Scientist: The target is a helix-turn-helix transcriptional regulator from Actinomycetes.

Target sequence: MSSEAAPTRPRVCGIADALVLVGDRWALLALRELGFGVGRFNDIQVNTGAPRASLSARLRSLEEGGLVERRRYSEHPPRDEYLLTEAGRELLPVLADLRAWGEKYASPIVRGTSP

Starting minibinder: MRRLSPKLRRIVRQAYRILAEADYVAEHDPNPDAARLRRYESQINAFLRMIREGQLSELDPYTLAFLDAEYSAMIRRLERKIRALQ

The two are predicted to dock like this:
């Protein structure tokens, strides 16, 4: 009945929970754009290079997760833009740290450059 | 965006346009002009001064810290590129 071995099931933690919401490159790159004040879908798409369907799905997931919201900025014609919520803005320090880490360790590998 | 005055929104958008141009030139121009890179540096430093002098105080502290960190990182990148050309 009881096991003598260490648990083999996946751990549950805040990192795992966060990755459910933002564990996708397009999700993180969209959040980056919103941090820079770019909130219109087409502008986010151009700046990230994301396929439109992928970006649409990620922004919907971020909205459902409470990290982004949509706001109407034009009524005629109706047009929306995306904005960070308070929860989304509190993720910005994580993005800045990811950029710093990436510059130091990832860019040499990804771009093939030697220090 | 609706929280910023139209003037400040234009300033923030222009700063990001400059950052994107600098990013492209520093990464994809095989032989960039050092004077061009220094012009980007000057423009980005001007935006950083606005942040640090409180001229964008309508933005929340997380966004301000993010912008400061990201534009500062671009300055460091431009300085590195300029040194590599000399």
């Amino acid at each position: 009945m009881s096991s003598e071995a260490a648990p083999t099931r996946p751990r549950v933690c805040g990192i795992a929970d966060a990755l459910v919401l933002v564990g996708d490159r397009w999700a993180l790159l969209a959040l980056r754009e919103l941090g820079f004040g770019v909130g219109r879908f087409n502008d986010i798409q151009v700046n990230t290079g994301a396929p439109r369907a992928s970006l649409s799905a990620r922004l919907r997931s971020l909205e459902e997760g409470g990290l982004v919201e949509r706001r109407r900025y034009s009524e005629h014609p109706p047009r929306d833009e995306y904005l960070l919520t308070e929860a989304g803005r509190e993720l910005l320090p994580v993005l800045a740290d990811l950029r710093a880490w990436g510059e130091k360790y990832a860019s040499p590998i990804v771009r093939g450059t030697s220090p | 965006m609706r929280r910023l005055s139209p003037k400040l929104r234009r300033i923030v958008r222009q700063a990001y346009r400059i950052l994107a141009e600098a990013d492209y030139v520093a990464e994809h121009d095989p032989n960039p002009d050092a004077a061009r890179l220094r012009r980007y540096e000057s423009q980005i430093n001007a935006f950083l001064r606005m942040i640090r002098e409180g001229q964008l105080s309508e933005l929340d502290p997380y966004t301000l810290a993010f912008l400061d960190a990201e534009y500062s990182a671009m300055i460091r990148r431009l300085e590195r590129k300029i040194r590599a050309l000399q």

All structures and binding outcomes here are computed rather than measured.

The first trial is R2M, at a binder loop arginine that grazes target R71. Is it predicted to strengthen binding?

Colleague: No, predicted binding stays about the same. The methionine finds no steady partner, suggesting that the arginine adds little. The starting design remains the current lead.

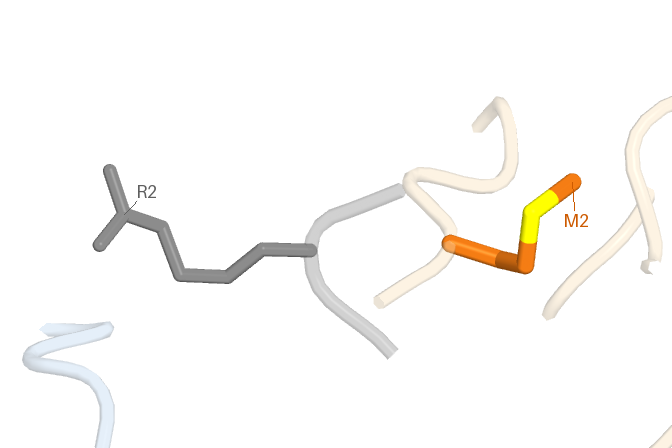
R2M, with the old binder laid onto the new pose, the old side chain gray and the new one orange; target residues, otherwise blue, are too distant to draw. In every panel, a dashed line is a polar contact in that particular model; only those that persist from model to model count as bonds in the text.

Scientist: Binder F66, in helix 3, rests against target G35, F36 and L92. What does F66L do to predicted affinity?

Colleague: It reduces it sharply, and no reliable pose emerges. Leucine is still hydrophobic, so this patch probably needs the ring's size and flat face.

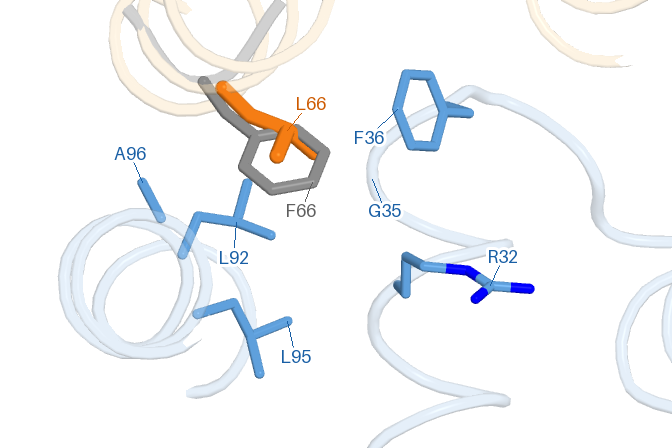
F66L laid onto the earlier pose, with target R32, G35, F36, L92, L95 and A96.

Scientist: Binder E27, in helix 1, forms a salt bridge with target R111. In helix 3, E70 touches target F36 and bridges to R99, which binder R76 also approaches. Do E27S, E70Q and R76V together cost any predicted binding?

Colleague: Yes, some is lost. Both bridges become hydrogen bonds, V76 has no steady contact, and binder A73 leaves target R99. Losing the charge pairs probably outweighs any relief from repulsion.

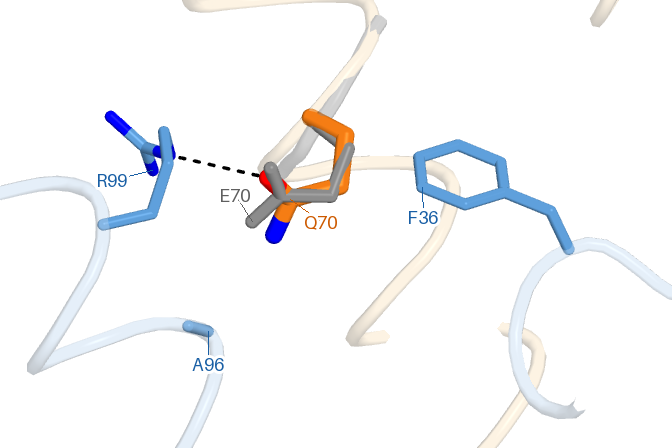
E70Q with target F36, A96 and R99.

Scientist: In binder helix 3, Y62 lies against target R89, E90 and P93, and L67 against F36. E21, in binder helix 1, has no steady partner. Do E21R, Y62L and L67Q bring stronger predicted binding than the current lead's?

Colleague: No, modelled binding weakens greatly and the pose is uncertain. Losing the tyrosine's broad surface may contribute, but this trial cannot separate the swaps.

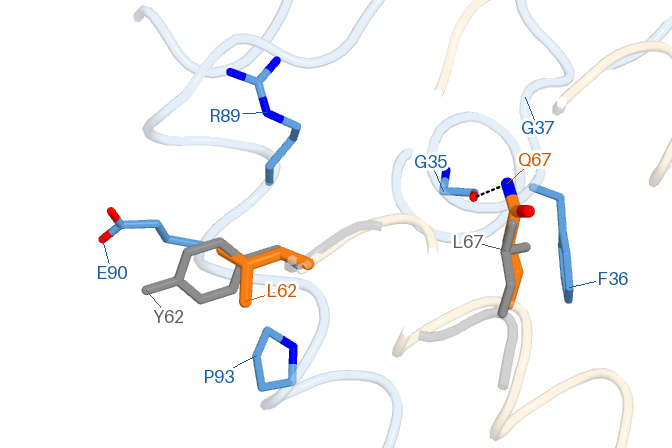
Y62L and L67Q with target G35, F36, G37, R89, E90 and P93.

Scientist: Binder Y16, in helix 1, hydrogen-bonds to target E33 and touches F36 and V38. Binder F66 and Y71 meet that same F36 from helix 3. Is the effect of Y16P, F66Q and Y71V on predicted affinity positive, negative or null?

Colleague: Strongly negative, with no dependable pose. Aromatic packing is stripped away and proline can disrupt a helix, so several causes are plausible.

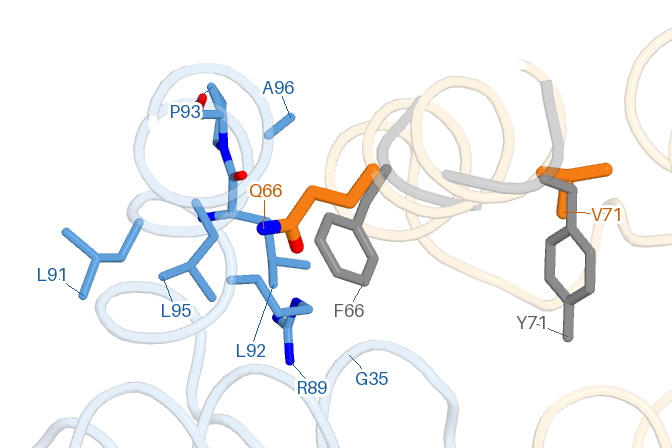
F66Q and Y71V laid onto the earlier pose, with target residues including G35, R89, L92 and P93.

Scientist: Does Y71F alone, changing that binder ring beside target F36, strengthen predicted binding?

Colleague: No, it gets far weaker, and the binder cannot be placed with confidence. Only a hydroxyl is removed, and the tyrosine's contacts don't explain so large a loss.

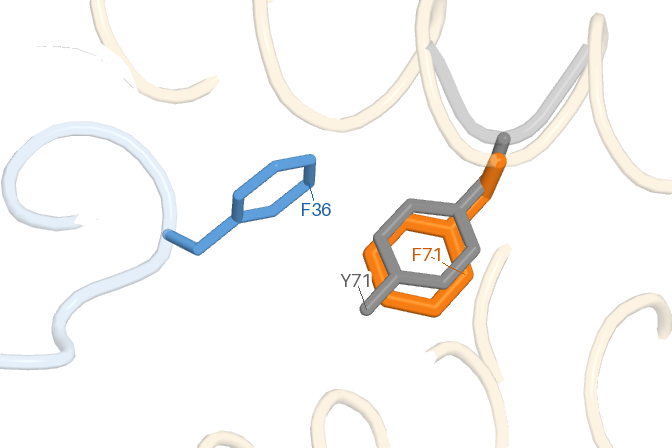
Y71F with target F36.

Scientist: Back at binder F66, against target G35, F36 and L92, what does F66R do to computed affinity?

Colleague: It reduces it greatly, leaving no trustworthy pose. Burying a charge is probably costly, and since leucine also fares badly, the aromatic shape seems to matter.

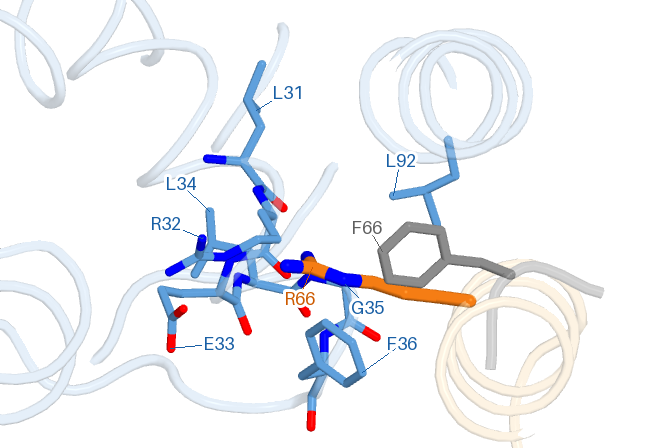
F66R laid onto the earlier pose, with target residues including R32, G35, F36 and L92.

Scientist: Binder R2 grazes target R71, while T63, in binder helix 3, only brushes target G35, R89 and L92. Do R2K and T63I cost any predicted binding?

Colleague: No, the design gains predicted binding and becomes the current lead, with both swaps. K2 has no steady contact, while I63 settles against target R89. Isoleucine may suit that arginine's hydrocarbon stem, though neither swap is tested alone.

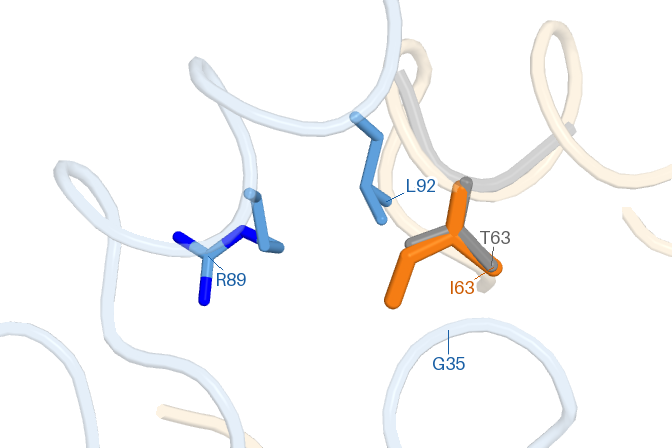
T63I with target G35, R89 and L92.

Scientist: Along binder helix 3, Y62 meets target R89, E90 and P93, Y71 meets F36, and A73 meets R99. Do Y62M, Y71W and A73K give stronger predicted binding than the current lead's?

Colleague: No, it weakens severely, without a credible pose. Losing one ring, enlarging another or placing lysine beside the target's positive R99 could each be responsible.

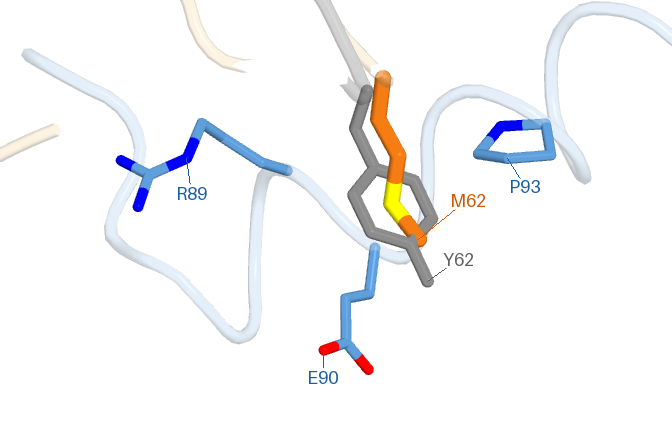
Y62M with target R89, E90 and P93.

Scientist: Y62N alone replaces the binder ring spanning target R89, E90 and P93. Is its predicted effect on affinity positive, negative or null?

Colleague: Negative. N62 keeps only target R89, although binder F66 picks up target R32. Asparagine is probably too small to cover the tyrosine's patch.

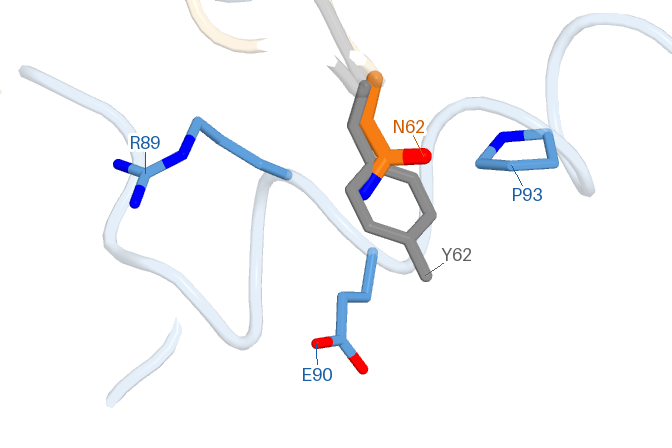
Y62N with target R89, E90 and P93.

Scientist: In binder helix 1, R13 sits near the like-charged target R40, and Y16 contacts target E33, F36 and V38. Binder loop residue D60 forms a salt bridge with target R89. Do R13F, Y16L and D60A strengthen predicted binding?

Colleague: No, it gets much weaker and the pose shifts. F13 meets target V38 and D43, L16 keeps only F36, and A60 loses contact. Binder M1 and R9 find new partners, but E27 loses its salt bridge and Y62 slips off target E90 and P93. The new contacts apparently cannot replace the old anchors.

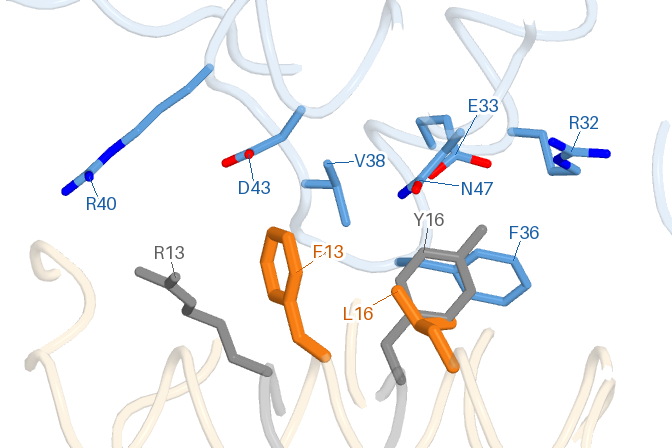
Y16L and R13F with target residues including E33, F36, V38, R40 and D43.

Scientist: What does Y16R, replacing the binder tyrosine against target E33, F36 and V38, do to predicted affinity?

Colleague: It reduces it. R16 still touches target F36 and V38 and hydrogen-bonds to the F36 backbone, while binder L19 and F66 gain packing. The bond to target E33 disappears despite the opposite charges, suggesting that tyrosine's geometry matters more than charge.

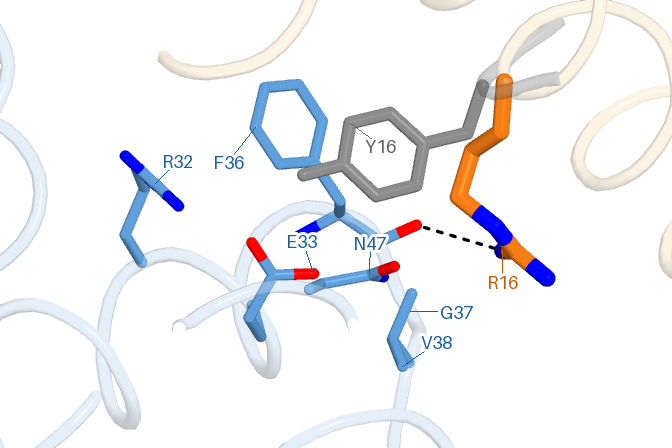
Y16R with target residues including E33, F36, G37 and V38.

Scientist: Binder A20, in helix 1, has no lasting target contact. Does A20L cost any predicted binding?

Colleague: No, predicted binding improves, and A20L joins the current lead. L20 just reaches target N47, and neighboring binder L19 regains its original contact with target F36. The benefit may be indirect, through better seating of the helix.

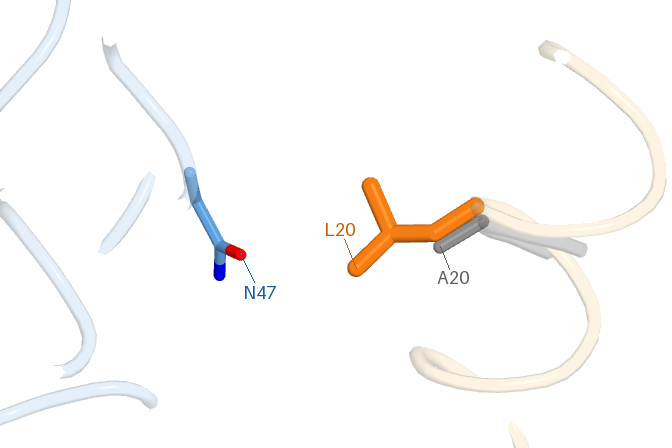
A20L with target N47.

Scientist: Binder L20 brushes target N47, E70 engages target F36 and R99, and K81, in binder helix 3, has no steady partner. Do L20G, E70D and K81H bring stronger predicted binding than the current lead's?

Colleague: No, it falls steeply, and no pose is convincing. Glycine may loosen helix 1, and the shorter aspartate may struggle to reach target R99, but their effects cannot be separated.

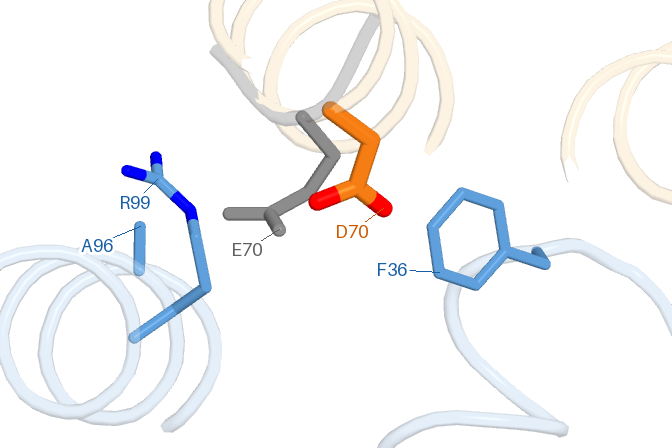
E70D laid onto the earlier pose, with target F36, A96 and R99.

Scientist: Binder K2 at most grazes target R71, Y62 covers target R89, E90 and P93, and Y71 touches target F36. Is the predicted effect of K2R, Y62P and Y71F positive, negative or null?

Colleague: Negative. P62 retains only target R89, as asparagine does, so lost coverage is a plausible cause. Binder L19 also leaves target F36, while F71 stays against it. The loss is milder than with Y71F alone, so that swap's effect may depend on the surrounding design.

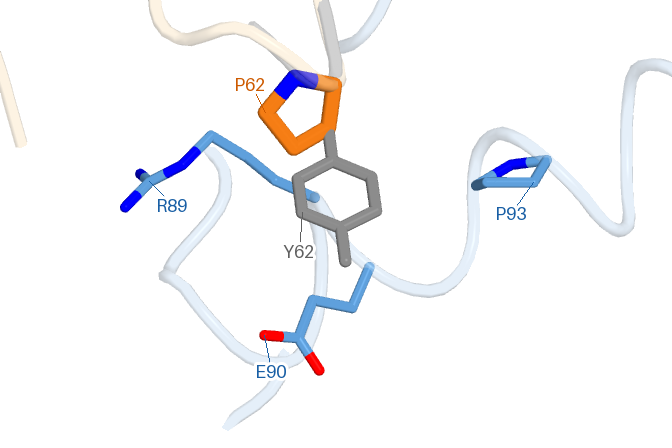
Y62P with target R89, E90 and P93.

Scientist: Binder H28, in helix 1, makes no steady contact with the target. Does H28R strengthen predicted binding?

Colleague: No, it stays about the same, and the current lead is unchanged. Arginine finds no partner either, which probably explains the indifference.

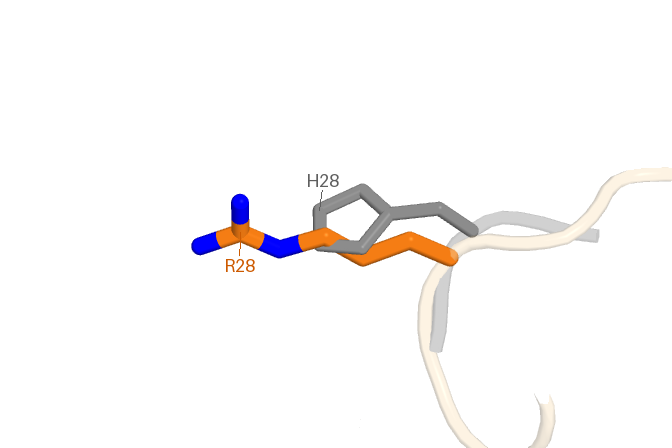
H28R, with no target residue near enough to draw.

Scientist: Binder L8 and A26, in helix 1, lack steady target contacts, while L67 leans on target F36. Do L8A, A26V and L67Q cost any predicted binding?

Colleague: No, there is a predicted gain, and all three enter the current lead. A8 and V26 remain without partners. Q67 stays against target F36 and adds a hydrogen bond to the G35 backbone. That bond may help, though the swap is not isolated. L67Q also appears in the poor combination with E21R and Y62L, so its company seems to matter.

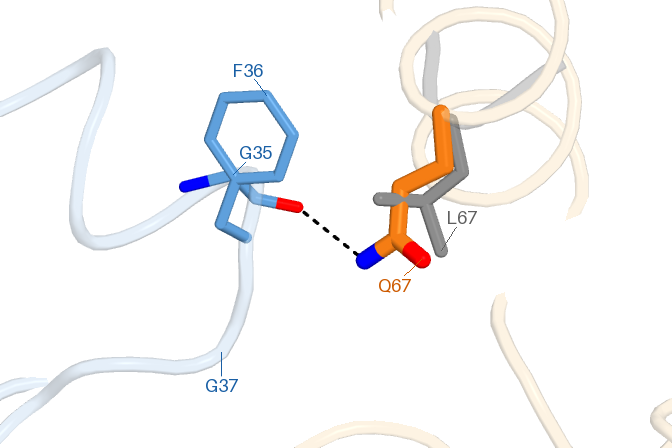
L67Q with target G35, F36 and G37.

Scientist: Binder Y16 still bonds to target E33 and touches F36 and V38. Does Y16W bring stronger predicted binding than the current lead's?

Colleague: No, it weakens greatly. W16 keeps only target V38, and binder E27 loses its packing against target R111, although Q67 gains a bond to the target F36 backbone. Tryptophan probably cannot reproduce tyrosine's fit and hydroxyl placement.

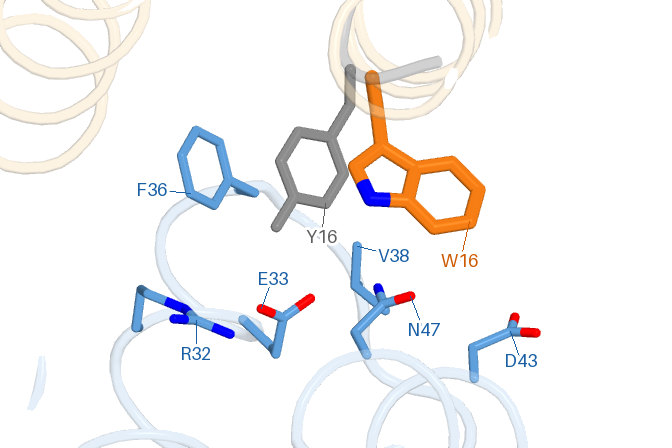
Y16W with target R32, E33, F36, V38, D43 and N47.

Scientist: Which design comes out best overall?

Colleague: The one carrying R2K, L8A, A20L, A26V, T63I and L67Q. It is predicted to bind far better than the start, with a confidently modelled interface.

Final sequence: MKRLSPKARRIVRQAYRILLEADYVVEHDPNPDAARLRRYESQINAFLRMIREGQLSELDPYILAFQDAEYSAMIRRLERKIRALQ

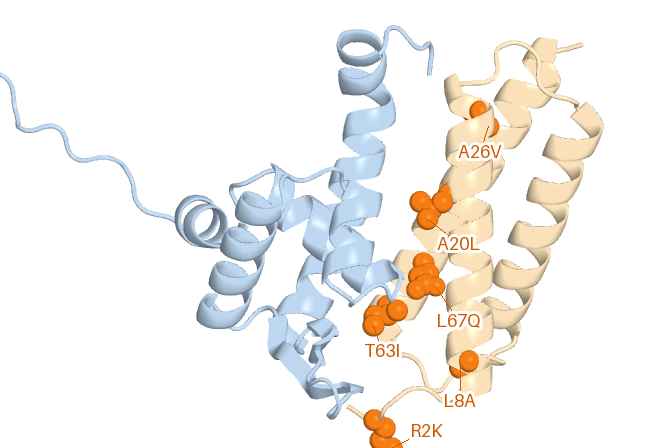
The whole final complex, with the target pale blue, the binder pale orange and side chains that differ from the start as orange spheres.

Scientist: What does this target want from a binder?

Colleague: The predictions favor surrounding target F36 with binder Y16, L19, F66, Q67, E70 and Y71. Single swaps support tyrosine at 16, reaching target E33, and phenylalanine at 66, covering target G35 and L92. They also support tyrosine at 62, spanning target R89, E90 and P93, and at 71, where the reason is unclear.

Around those rings, the predictions favor acidic side chains facing arginines: binder E27, D60 and E70 pair with target R111, R89 and R99, respectively, though these positions change only in combinations. Leucine is favored at binder position 20. Isoleucine at 63 and glutamine at 67 belong to improved designs, with the credit shared.

The changes to avoid, on these predictions, are shrinking, enlarging or charging the interface rings, even by conservative-looking swaps, and giving up the salt bridges. The computed gains come from keeping those anchors and adjusting the positions around them.